Designing a Minibinder for a Nectriaceae Methyltransferase

The target is a methyltransferase from Nectriaceae, with the sequence: MSSPEVPPRPRTPEELEDPAVRPEDGTIEPDTDSDSSYTKSIEVTDTESLKSSIIEYKWVHGRRFHAYGDGTYWGANDDRQQEAEDLIHELFRIVLDGKLYQSPIGENPQNILDVGCGTGIWAIDMADLHPSAEVVGVDLSPIQPNFVPLNCRFEVDDINKEWTYPDNKFDFIHLRYMTGTVPNWKDLLQKAQRYLKPGGWIEHVELWGNAMSDDGTMTEDSPLKTWVRIFDQIGEKIGNPFFWDPVEAFQEAGLQNISERKVKVPIGTWPKNKDLKQWGAWNRQFLMQGLEGFSIRGLTELLGWEYEKAQVFLVDMRKELLNPSLHSYVLVTAVWGQKPLE

The starting minibinder has the sequence: MDINIEPDEEVLKKLTEEEKKELFAAFKVVRLTLIKVKEDGFKGVLEMFFQLKYFTINVIIEKNKKKLSAEILTRFKKTKKMKIYIFEFEL

Folding the sequences together gives this model.
Amino acid sequence: MSSPEVPPRPRTPEELEDPAVRPEDGTIEPDTDSDSSYTKSIEVTDTESLKSSIIEYKWVHGRRFHAYGDGTYWGANDDRQQEAEDLIHELFRIVLDGKLYQSPIGENPQNILDVGCGTGIWAIDMADLHPSAEVVGVDLSPIQPNFVPLNCRFEVDDINKEWTYPDNKFDFIHLRYMTGTVPNWKDLLQKAQRYLKPGGWIEHVELWGNAMSDDGTMTEDSPLKTWVRIFDQIGEKIGNPFFWDPVEAFQEAGLQNISERKVKVPIGTWPKNKDLKQWGAWNRQFLMQGLEGFSIRGLTELLGWEYEKAQVFLVDMRKELLNPSLHSYVLVTAVWGQKPLE
Amino acid sequence: MDINIEPDEEVLKKLTEEEKKELFAAFKVVRLTLIKVKEDGFKGVLEMFFQLKYFTINVIIEKNKKKLSAEILTRFKKTKKMKIYIFEFEL
């Protein structure tokens, strides 16, 4: 029987830069040369290979068509939003060593809060992992499933308002994938600490949408750069930033023993390393499935774009995500900190 | 070199015979497409999307001068479990 992992001690700045901690901040080596041509491919309609099910596939000249009923481009529905959230859940697990969390919360946590739980997939997995704990997920939207573990429940509430829990209730508070939803992260982290036991842990996990490239393959004209400017504008209009520093927010909120994991996650399968290829595949699938849902309302309702213009941009984004010569990545961070004992 | 792609054994253990048949049929279509793409002068990226009874399957096939590859995302509708397969072949 393997021993449980010893809880980590506070890290020094030198230890945070130690390659043995998480060595993914180096340059990612591409697998093949980048001179592969991307050409518009032929339409493949091969109904002779499938005889028992209605299978619809449409692909024309690098464009994607969603085949649901009559093959329209109609926007994300609840199933597609859920699929994108399930994809990013698996991506977080893969890039963070198969773990649901990094915080040293011990063997027997009793009360766990998942803030902004979305579909509830993390909360459900966490409840399965810790059957003696009560796991509570809270989200503004009532999209969680009806059949859940006995030790898991969901609440519909606005996490930016006053919370209704007892002081010092939770051993662990988890926040994940919440860019654009919080006006002031210092304030939220300070509020969350009221409901955390002394010595309890808060963890924030995020995938940051500002893609980067270390070898010049991403040009200034890339739709990926336009994407960042779009979300800066949206964040400014709604008062909820999409890009911020979680370590700084944890420090300003007064959390102690703060640790960070920061990893480069490729977009697509261009890396030579097999694990990074998997990360890149999951990341690209997530981005391609969620692209319209992330942005269409912000583009049209907040930035005033015509719908057709927005759809043309999304086509350009899909082409860029599928471009095998582009060696791009985003950052994933996991930051955790401890409420002072007194 | 033969193009051979199969679902993971851990996934197969959890499926009924009807579910297995559907998954294997989808993988067979992808395999046949890979063979056709290998033999043709095609270069670039091809997407396939399968909306089936038990699965949703998204496929990205890439061919360049040196490599043919398939990335296959499967989603089992009953449990919502997902898997990504990456198959690569030297040309």
């Amino acid at each position: 029987m393997s021993s449980p992992e010893v809880p980590p001690r506070p890290r020094t700045p030198e230890e945070l830069e130690d390659p043995a901690v998480r060595p993914e901040d180096g340059t990612i080596e591409p697998d093949t040369d980048s001179d592969s041509s991307y050409t518009k491919s032929i339409e493949v309609t091969d109904t002779e290979s499938l005889k028992s099910s209605i299978i619809e596939y449409k692909w024309v000249h690098g464009r994607r068509f969603h085949a649901y009923g009559d093959g329209t481009y109609w926007g994300a529905n609840d199933d597609r939003q859920q699929e994108a959230e399930d994809l990013i859940h698996e991506l977080f697990r893969i890039v963070l060593d198969g773990k649901l969390y990094q915080s040293p919360i011990g063997e027997n946590p009793q009360n766990i809060l998942d803030v902004g739980c979305g579909t509830g997939i993390w909360a459900i997995d966490m409840a399965d992992l810790h059957p003696s704990a009560e796991v509570v997920g809270v989200d503004l939207s009532p999209i969680q499933p009806n059949f859940v573990p006995l030790n898991c429940r969901f609440e519909v509430d606005d996490i930016n308002k006053e919370w209704t829990y007892p002081d010092n209730k939770f051993d662990f508070i988890h926040l994940r994938y919440m860019t654009g939803t919080v006006p002031n992260w210092k304030d939220l982290l300070q509020k969350a600490q009221r409901y955390l036991k002394p010595g309890g842990w808060i963890e924030h996990v995020e995938l940051w949408g500002n893609a980067m490239s270390d070898d010049g393959t991403m040009t200034e004209d890339s739709p990926l750069k336009t994407w960042v400017r779009i979300f800066d504008q949206i964040g400014e209009k709604i008062g909820n930033p999409f890009f911020w520093d979680p370590v700084e927010a944890f420090q300003e909120a007064g959390l102690q023993n703060i640790s960070e994991r920061k990893v480069k996650v490729p977009i697509g399968t261009w890396p030579k390393n097999k694990d990074l290829k998997q990360w890149g595949a999951w990341n690209r699938q997530f981005l391609m499935q969620g692209l319209e849902g992330f942005s269409i309302r912000g583009l049209t309702e907040l930035l005033g774009w015509e719908y057709e213009k927005a759809q043309v941009f999304l086509v350009d984004m899909r082409k860029e995500l599928l471009n095998p010569s582009l060696h791009s990545y985003v950052l994933v961070t996991a930051v955790w900190g401890q409420k002072p004992l007194e | 070199m033969d193009i051979n792609i199969e679902p993971d054994e851990e996934v197969l253990k959890k499926l009924t015979e009807e579910e297995k048949k559907e998954l294997f049929a989808a993988f067979k279509v992808v395999r046949l497409t890979l063979i056709k793409v290998k033999e043709d002068g095609f270069k670039g990226v091809l997407e396939m999307f399968f909306q089936l009874k038990y699965f949703t399957i998204n496929v990205i096939i890439e061919k360049n001068k040196k490599k043919l590859s398939a990335e296959i995302l499967t989603r089992f509708k009953k449990t919502k479990k997902m898997k990504i397969y990456i198959f690569e072949f030297e040309l």

All structures and binding outcomes described here are computer predictions, not measurements.

The first design makes the replacement K80->R in the binder's fourth strand, where lysine only grazes target Q82 and D86. Given this replacement, the binder is predicted to bind better. Arginine rests against Q82 and forms a salt bridge with D86, probably because its broad, charged tip reaches the carboxylate more readily. This design becomes the template, the best sequence so far and the basis for further replacements.

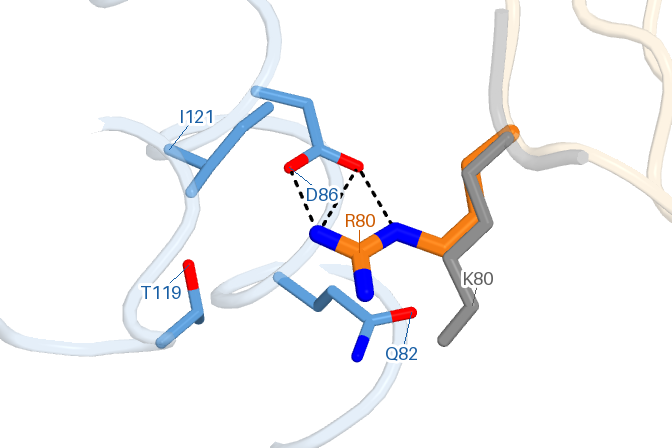
Binder K80->R is shown near target Q82, D86, T119 and I121, with the old side chain gray, the new one orange and the target's residues blue. Only one of the repeated predictions is pictured each time, with dashes for its possible hydrogen bonds; the text counts only contacts that most of the models share.

The next design combines F49->I in the first strand with I84->W in the fourth. F49 lies against target Y68, while I84 contacts A281 and W282 and hydrogen-bonds through its backbone to Q278. The predicted grip of this variant loosens greatly, and no reliable bound arrangement emerges. Tryptophan may be too bulky for the space against the target helix, but the effects of the two replacements cannot be separated. Neither is kept.

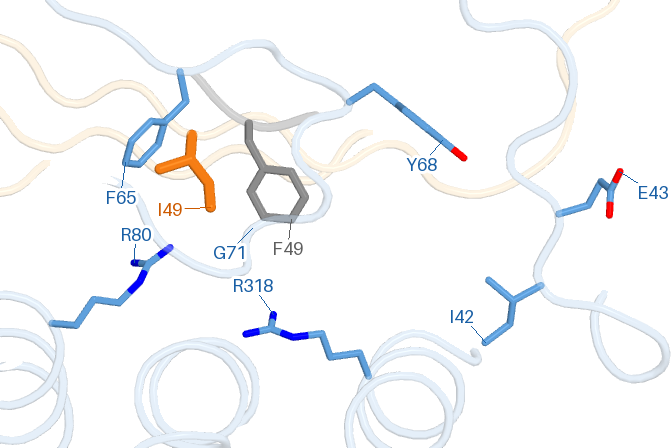
Binder F49->I is shown with target I42, E43, F65, Y68, G71, R80 and R318.

Binder E88, in the fourth strand, forms a salt bridge with target K277 but also sits near the like charge of D31. With E88->Q, the binder is expected to bind about as well as before. Glutamine still touches K277, and elsewhere binder E22 meets target T47 and binder V45 pairs its backbone with target Y38. Removing the charge plausibly cancels an attraction and a repulsion together. The template retains E88.

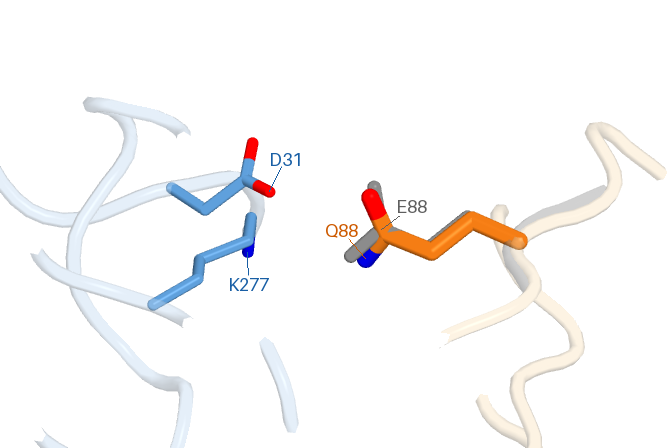
Binder E88->Q is shown with target D31 and K277.

The replacement N58->D alters a second-strand residue that just brushes target Q285 and Q289. In predicted binding, it leaves the binder on par with the template. Aspartate gains a salt bridge with the target's own R80 and a hydrogen bond to Q289. These bonds may only repay the cost of drawing a charged group out of water, and the replacement is set aside.

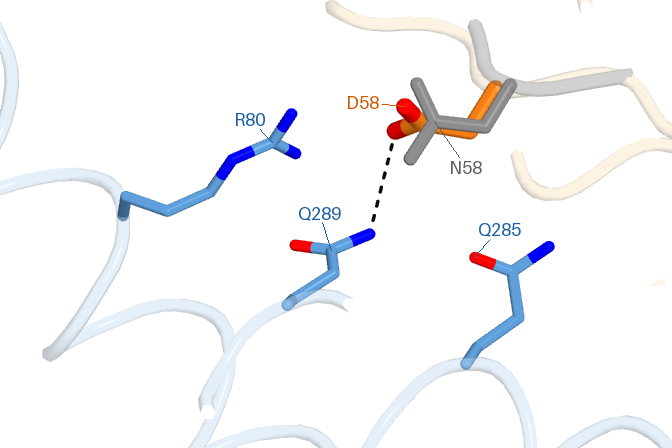
Binder N58->D is shown with target R80, Q285 and Q289.

Further along that strand, I60 nestles against target R284 and L322. If the binder is given I60->Q, it is predicted to bind far worse. Glutamine hydrogen-bonds to Q285 instead, and the binder shifts, bringing its K66 against target D33 and its I84 against target Q285. A polar amide is probably a poor substitute for a hydrocarbon beside leucine and the aliphatic stem of arginine. I60 stays.

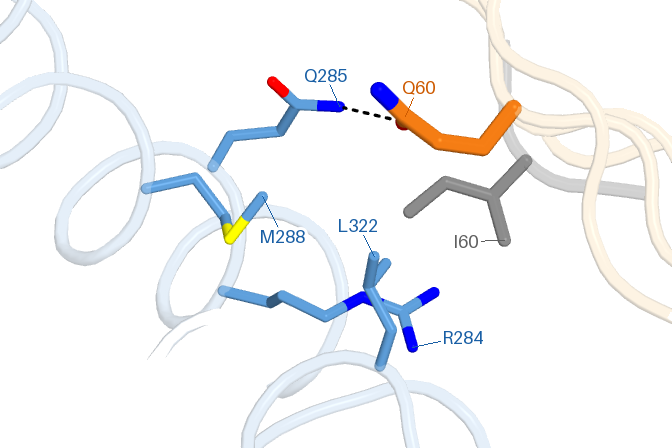
Binder I60->Q is shown with target R284, Q285, M288 and L322.

Another design pairs N64->A with E71->Y. The loop residue N64 hydrogen-bonds to the backbone of target D33. E71, in the third strand, touches A281, forms a salt bridge with R284 and hydrogen-bonds to Q285. The modelled grip of this variant slackens sharply. Alanine only skims D33, S34 and D35, while tyrosine contacts and hydrogen-bonds to T269. Binder E47 also loses touch with target L322, as does binder I86 with target K277. Both replacements remove polar bonds, so either could be responsible, and both are dropped.

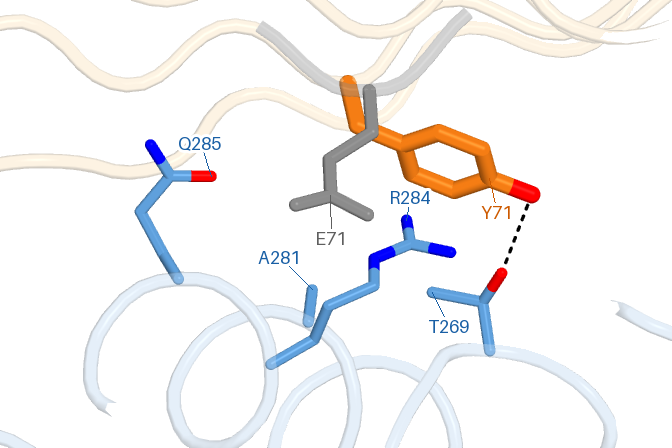
Binder E71->Y is shown with target T269, A281, R284 and Q285.

V37, in the binder's second helix, has no lasting contact with the target. With V37->M, predicted binding ends up much as before. The longer methionine finds no steady partner either, which likely explains the indifference. The template is unchanged.

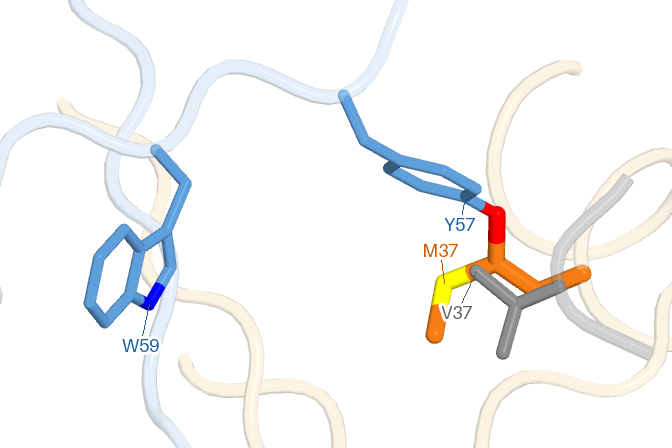
Binder V37->M is shown with target Y57 and W59.

The replacement M82->V shortens a fourth-strand side chain that lies against target D86, L87 and W282. It makes the binder far inferior to the template in predicted binding. Valine keeps L87 and W282 but trades D86 for E90. The binder shifts, and its E22, L32 and M48 meet target T47, S53 and I42, respectively. Long, flexible methionine presumably fills this site in a way that short, branched valine cannot, and it is retained.

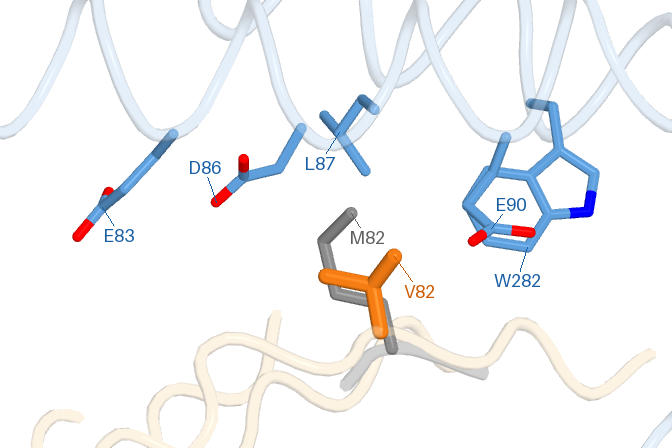
Binder M82->V is shown with target E83, D86, L87, E90 and W282.

The following design makes E71->Y alone, replacing the glutamate that engages target A281, R284 and Q285. Given only this replacement, the binder is expected to bind far worse, and it finds no dependable placement on the target. Tyrosine here is therefore enough to cause a large predicted loss without N64->A. It cannot supply the negative charge that pairs with R284, and its ring may crowd the site. The design is discarded.

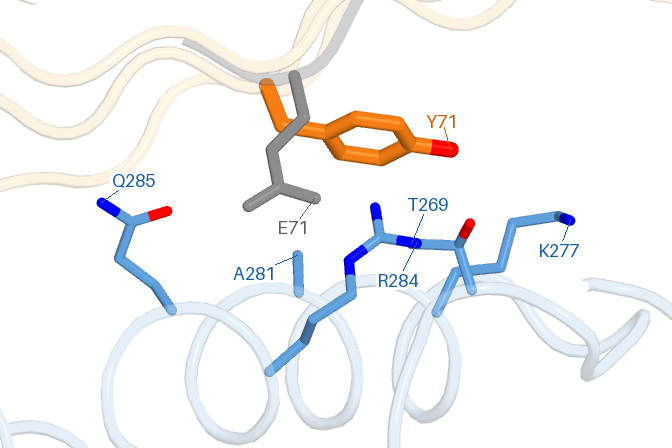
Binder E71->Y is shown with target T269, K277, A281, R284 and Q285.

E71->Q, at the same site, is then combined with V29->I, which enlarges a second-helix residue touching target I55 in the template. The predicted grip of this variant loosens. Glutamine keeps A281 and hydrogen-bonds to R284, but the salt bridge and the bond to Q285 are gone. Isoleucine meets I54 as the binder shifts. Together with the tyrosine result, this suggests that the charge at position 71 matters, although V29->I may share the blame. Neither replacement is adopted.

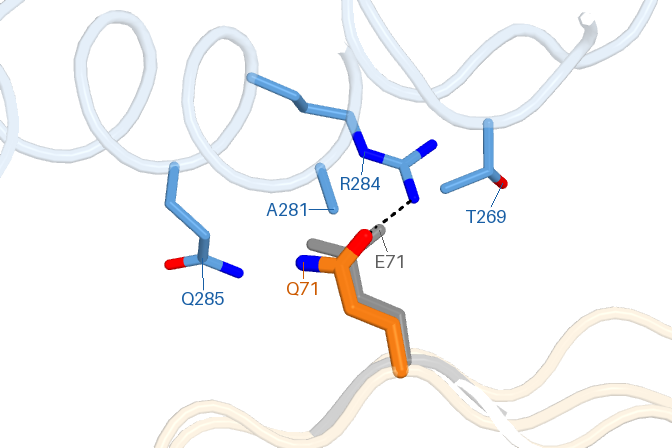
Binder E71->Q is shown with target T269, A281, R284 and Q285.

The replacements F49->K and Q51->D both fall in the first strand, where F49 leans on target Y68 and Q51 has no steady partner. With this pair, the binder ends up binding better in the prediction. K49 makes backbone-to-backbone hydrogen bonds with target I42 and V44, D51 does so with V44, and binder V29 now touches target I54. The binder strand thus pairs with a target strand, as in a shared β-sheet. Because these are main-chain bonds, the side chains probably help indirectly, perhaps as polar groups that let the strand settle into register. Neither can be credited alone, and both enter the template.

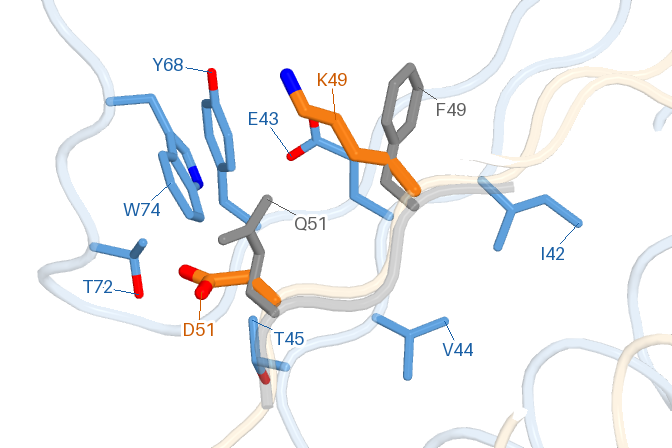
Binder F49->K and Q51->D are shown with target I42, E43, V44, T45, Y68, T72 and W74.

The binder loop residue D40 hydrogen-bonds to target Y57. In terms of predicted binding, D40->S makes the binder superior to the template. Serine has no persistent target contact, so the contacts do not explain the gain. A less negative loop might suit this acid-rich target, but that is conjecture. S40 is carried forward.

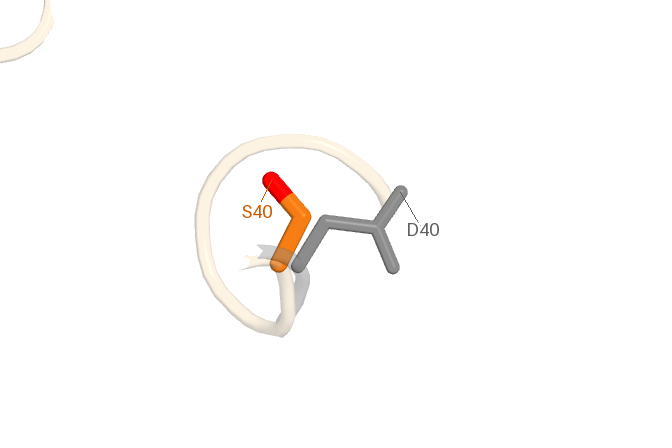
Binder D40->S is shown with the old binder overlaid on the new pose and no target residue near enough to draw.

A26, in the second helix, makes no sustained contact with the target. If the binder is given A26->E, it will likely bind no differently. The binder shifts, but glutamate also lacks a steady partner and presumably remains in solvent. The template keeps alanine.

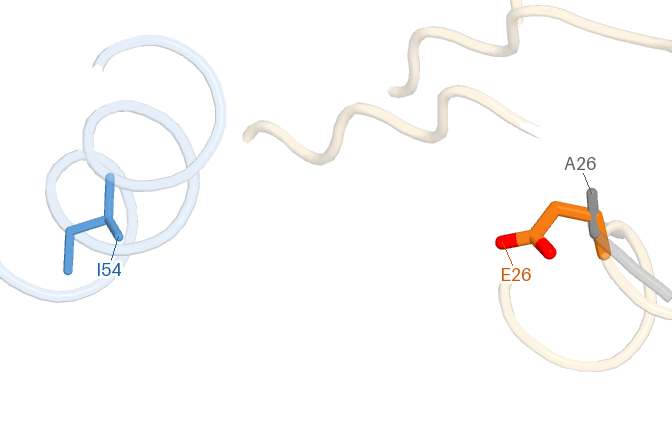
Binder A26->E is shown with target I54.

A further design introduces two aromatic residues, A25->F in the second helix and K43->Y in a loop. A25 has no regular target contact, and K43 only grazes target K40. The computed grip of this variant weakens. The binder shifts, and neither ring finds a stable contact. The added bulk may disturb the binder's seating, though the contacts reveal no clear cause. Both replacements are left out.

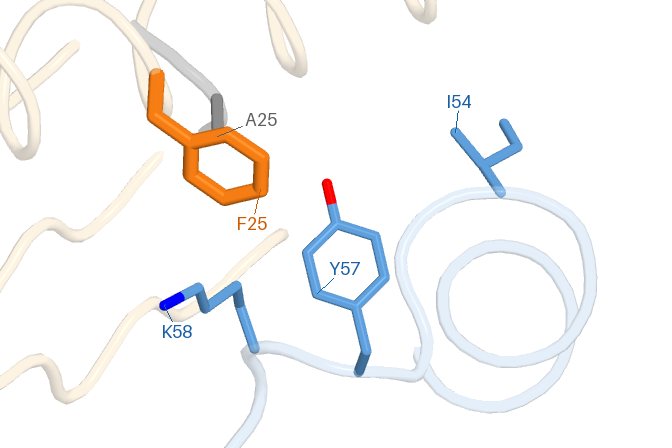
Binder A25->F is shown with target I54, Y57 and K58.

L32->K in the second helix is tried together with E62->H in the second strand. L32 has no steady partner, while E62 rests against target P324. With these replacements, the binder is predicted to bind better. Lysine lightly touches I54, histidine keeps the contact with P324, and binder E22 comes against target T47. The histidine ring may sit well on proline, and both replacements make the binder less negative near an acidic target segment, but their contributions are not separable. Both are kept.

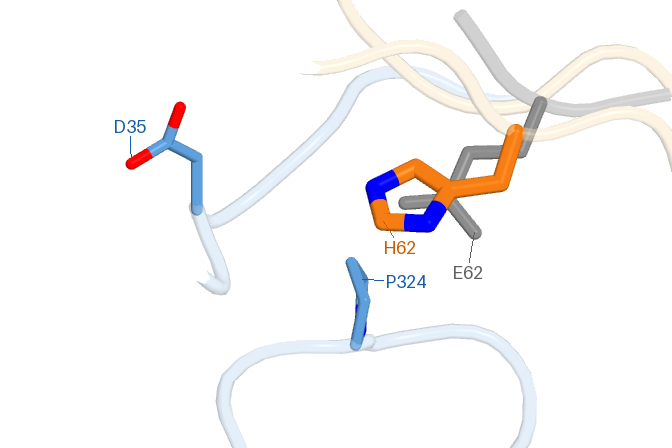
Binder E62->H is shown with target D35 and P324.

This last design is the best overall. It carries L32->K, D40->S, F49->K, Q51->D, E62->H and K80->R, has a confidently modelled interface, and is predicted to bind far better than the starting binder.

Its sequence is: MDINIEPDEEVLKKLTEEEKKELFAAFKVVRKTLIKVKESGFKGVLEMKFDLKYFTINVIIHKNKKKLSAEILTRFKKTRKMKIYIFEFEL

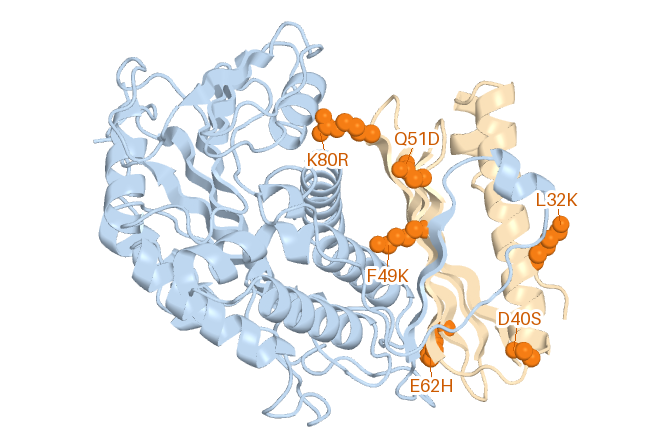
The final complex is shown with the target pale blue, the binder pale orange and the side chains that differ from the start as orange spheres.

The predictions favor a binder that pairs with the target's strand while covering the nearby helices. Binder V45, E47, K49 and D51 supply backbone bonds along target Y38 to V44, with the charged pair at 49 and 51 preferred to the original residues. Nonpolar side chains line the interface: binder L46 against target I42 and Y57, V29, F50 and L52 against target L50, I60 against target L322, and M82 and I84 against target W282. Charges are best matched, with binder E71 facing target R284, E47 facing R318, and R75 and R80 facing D86. Serine is favored at binder position 40, as is the combination of K32 and H62.

The predictions argue against a polar residue such as glutamine at binder position 60, a short branched one at 82, and giving up the glutamate at 71. Tryptophan at 84 and aromatic residues at 25 and 43 are suspect, although they were tried only in combination. Swapping one polar contact for another at 58 or 88, or enlarging the side chains at 26 or 37, brings no predicted benefit.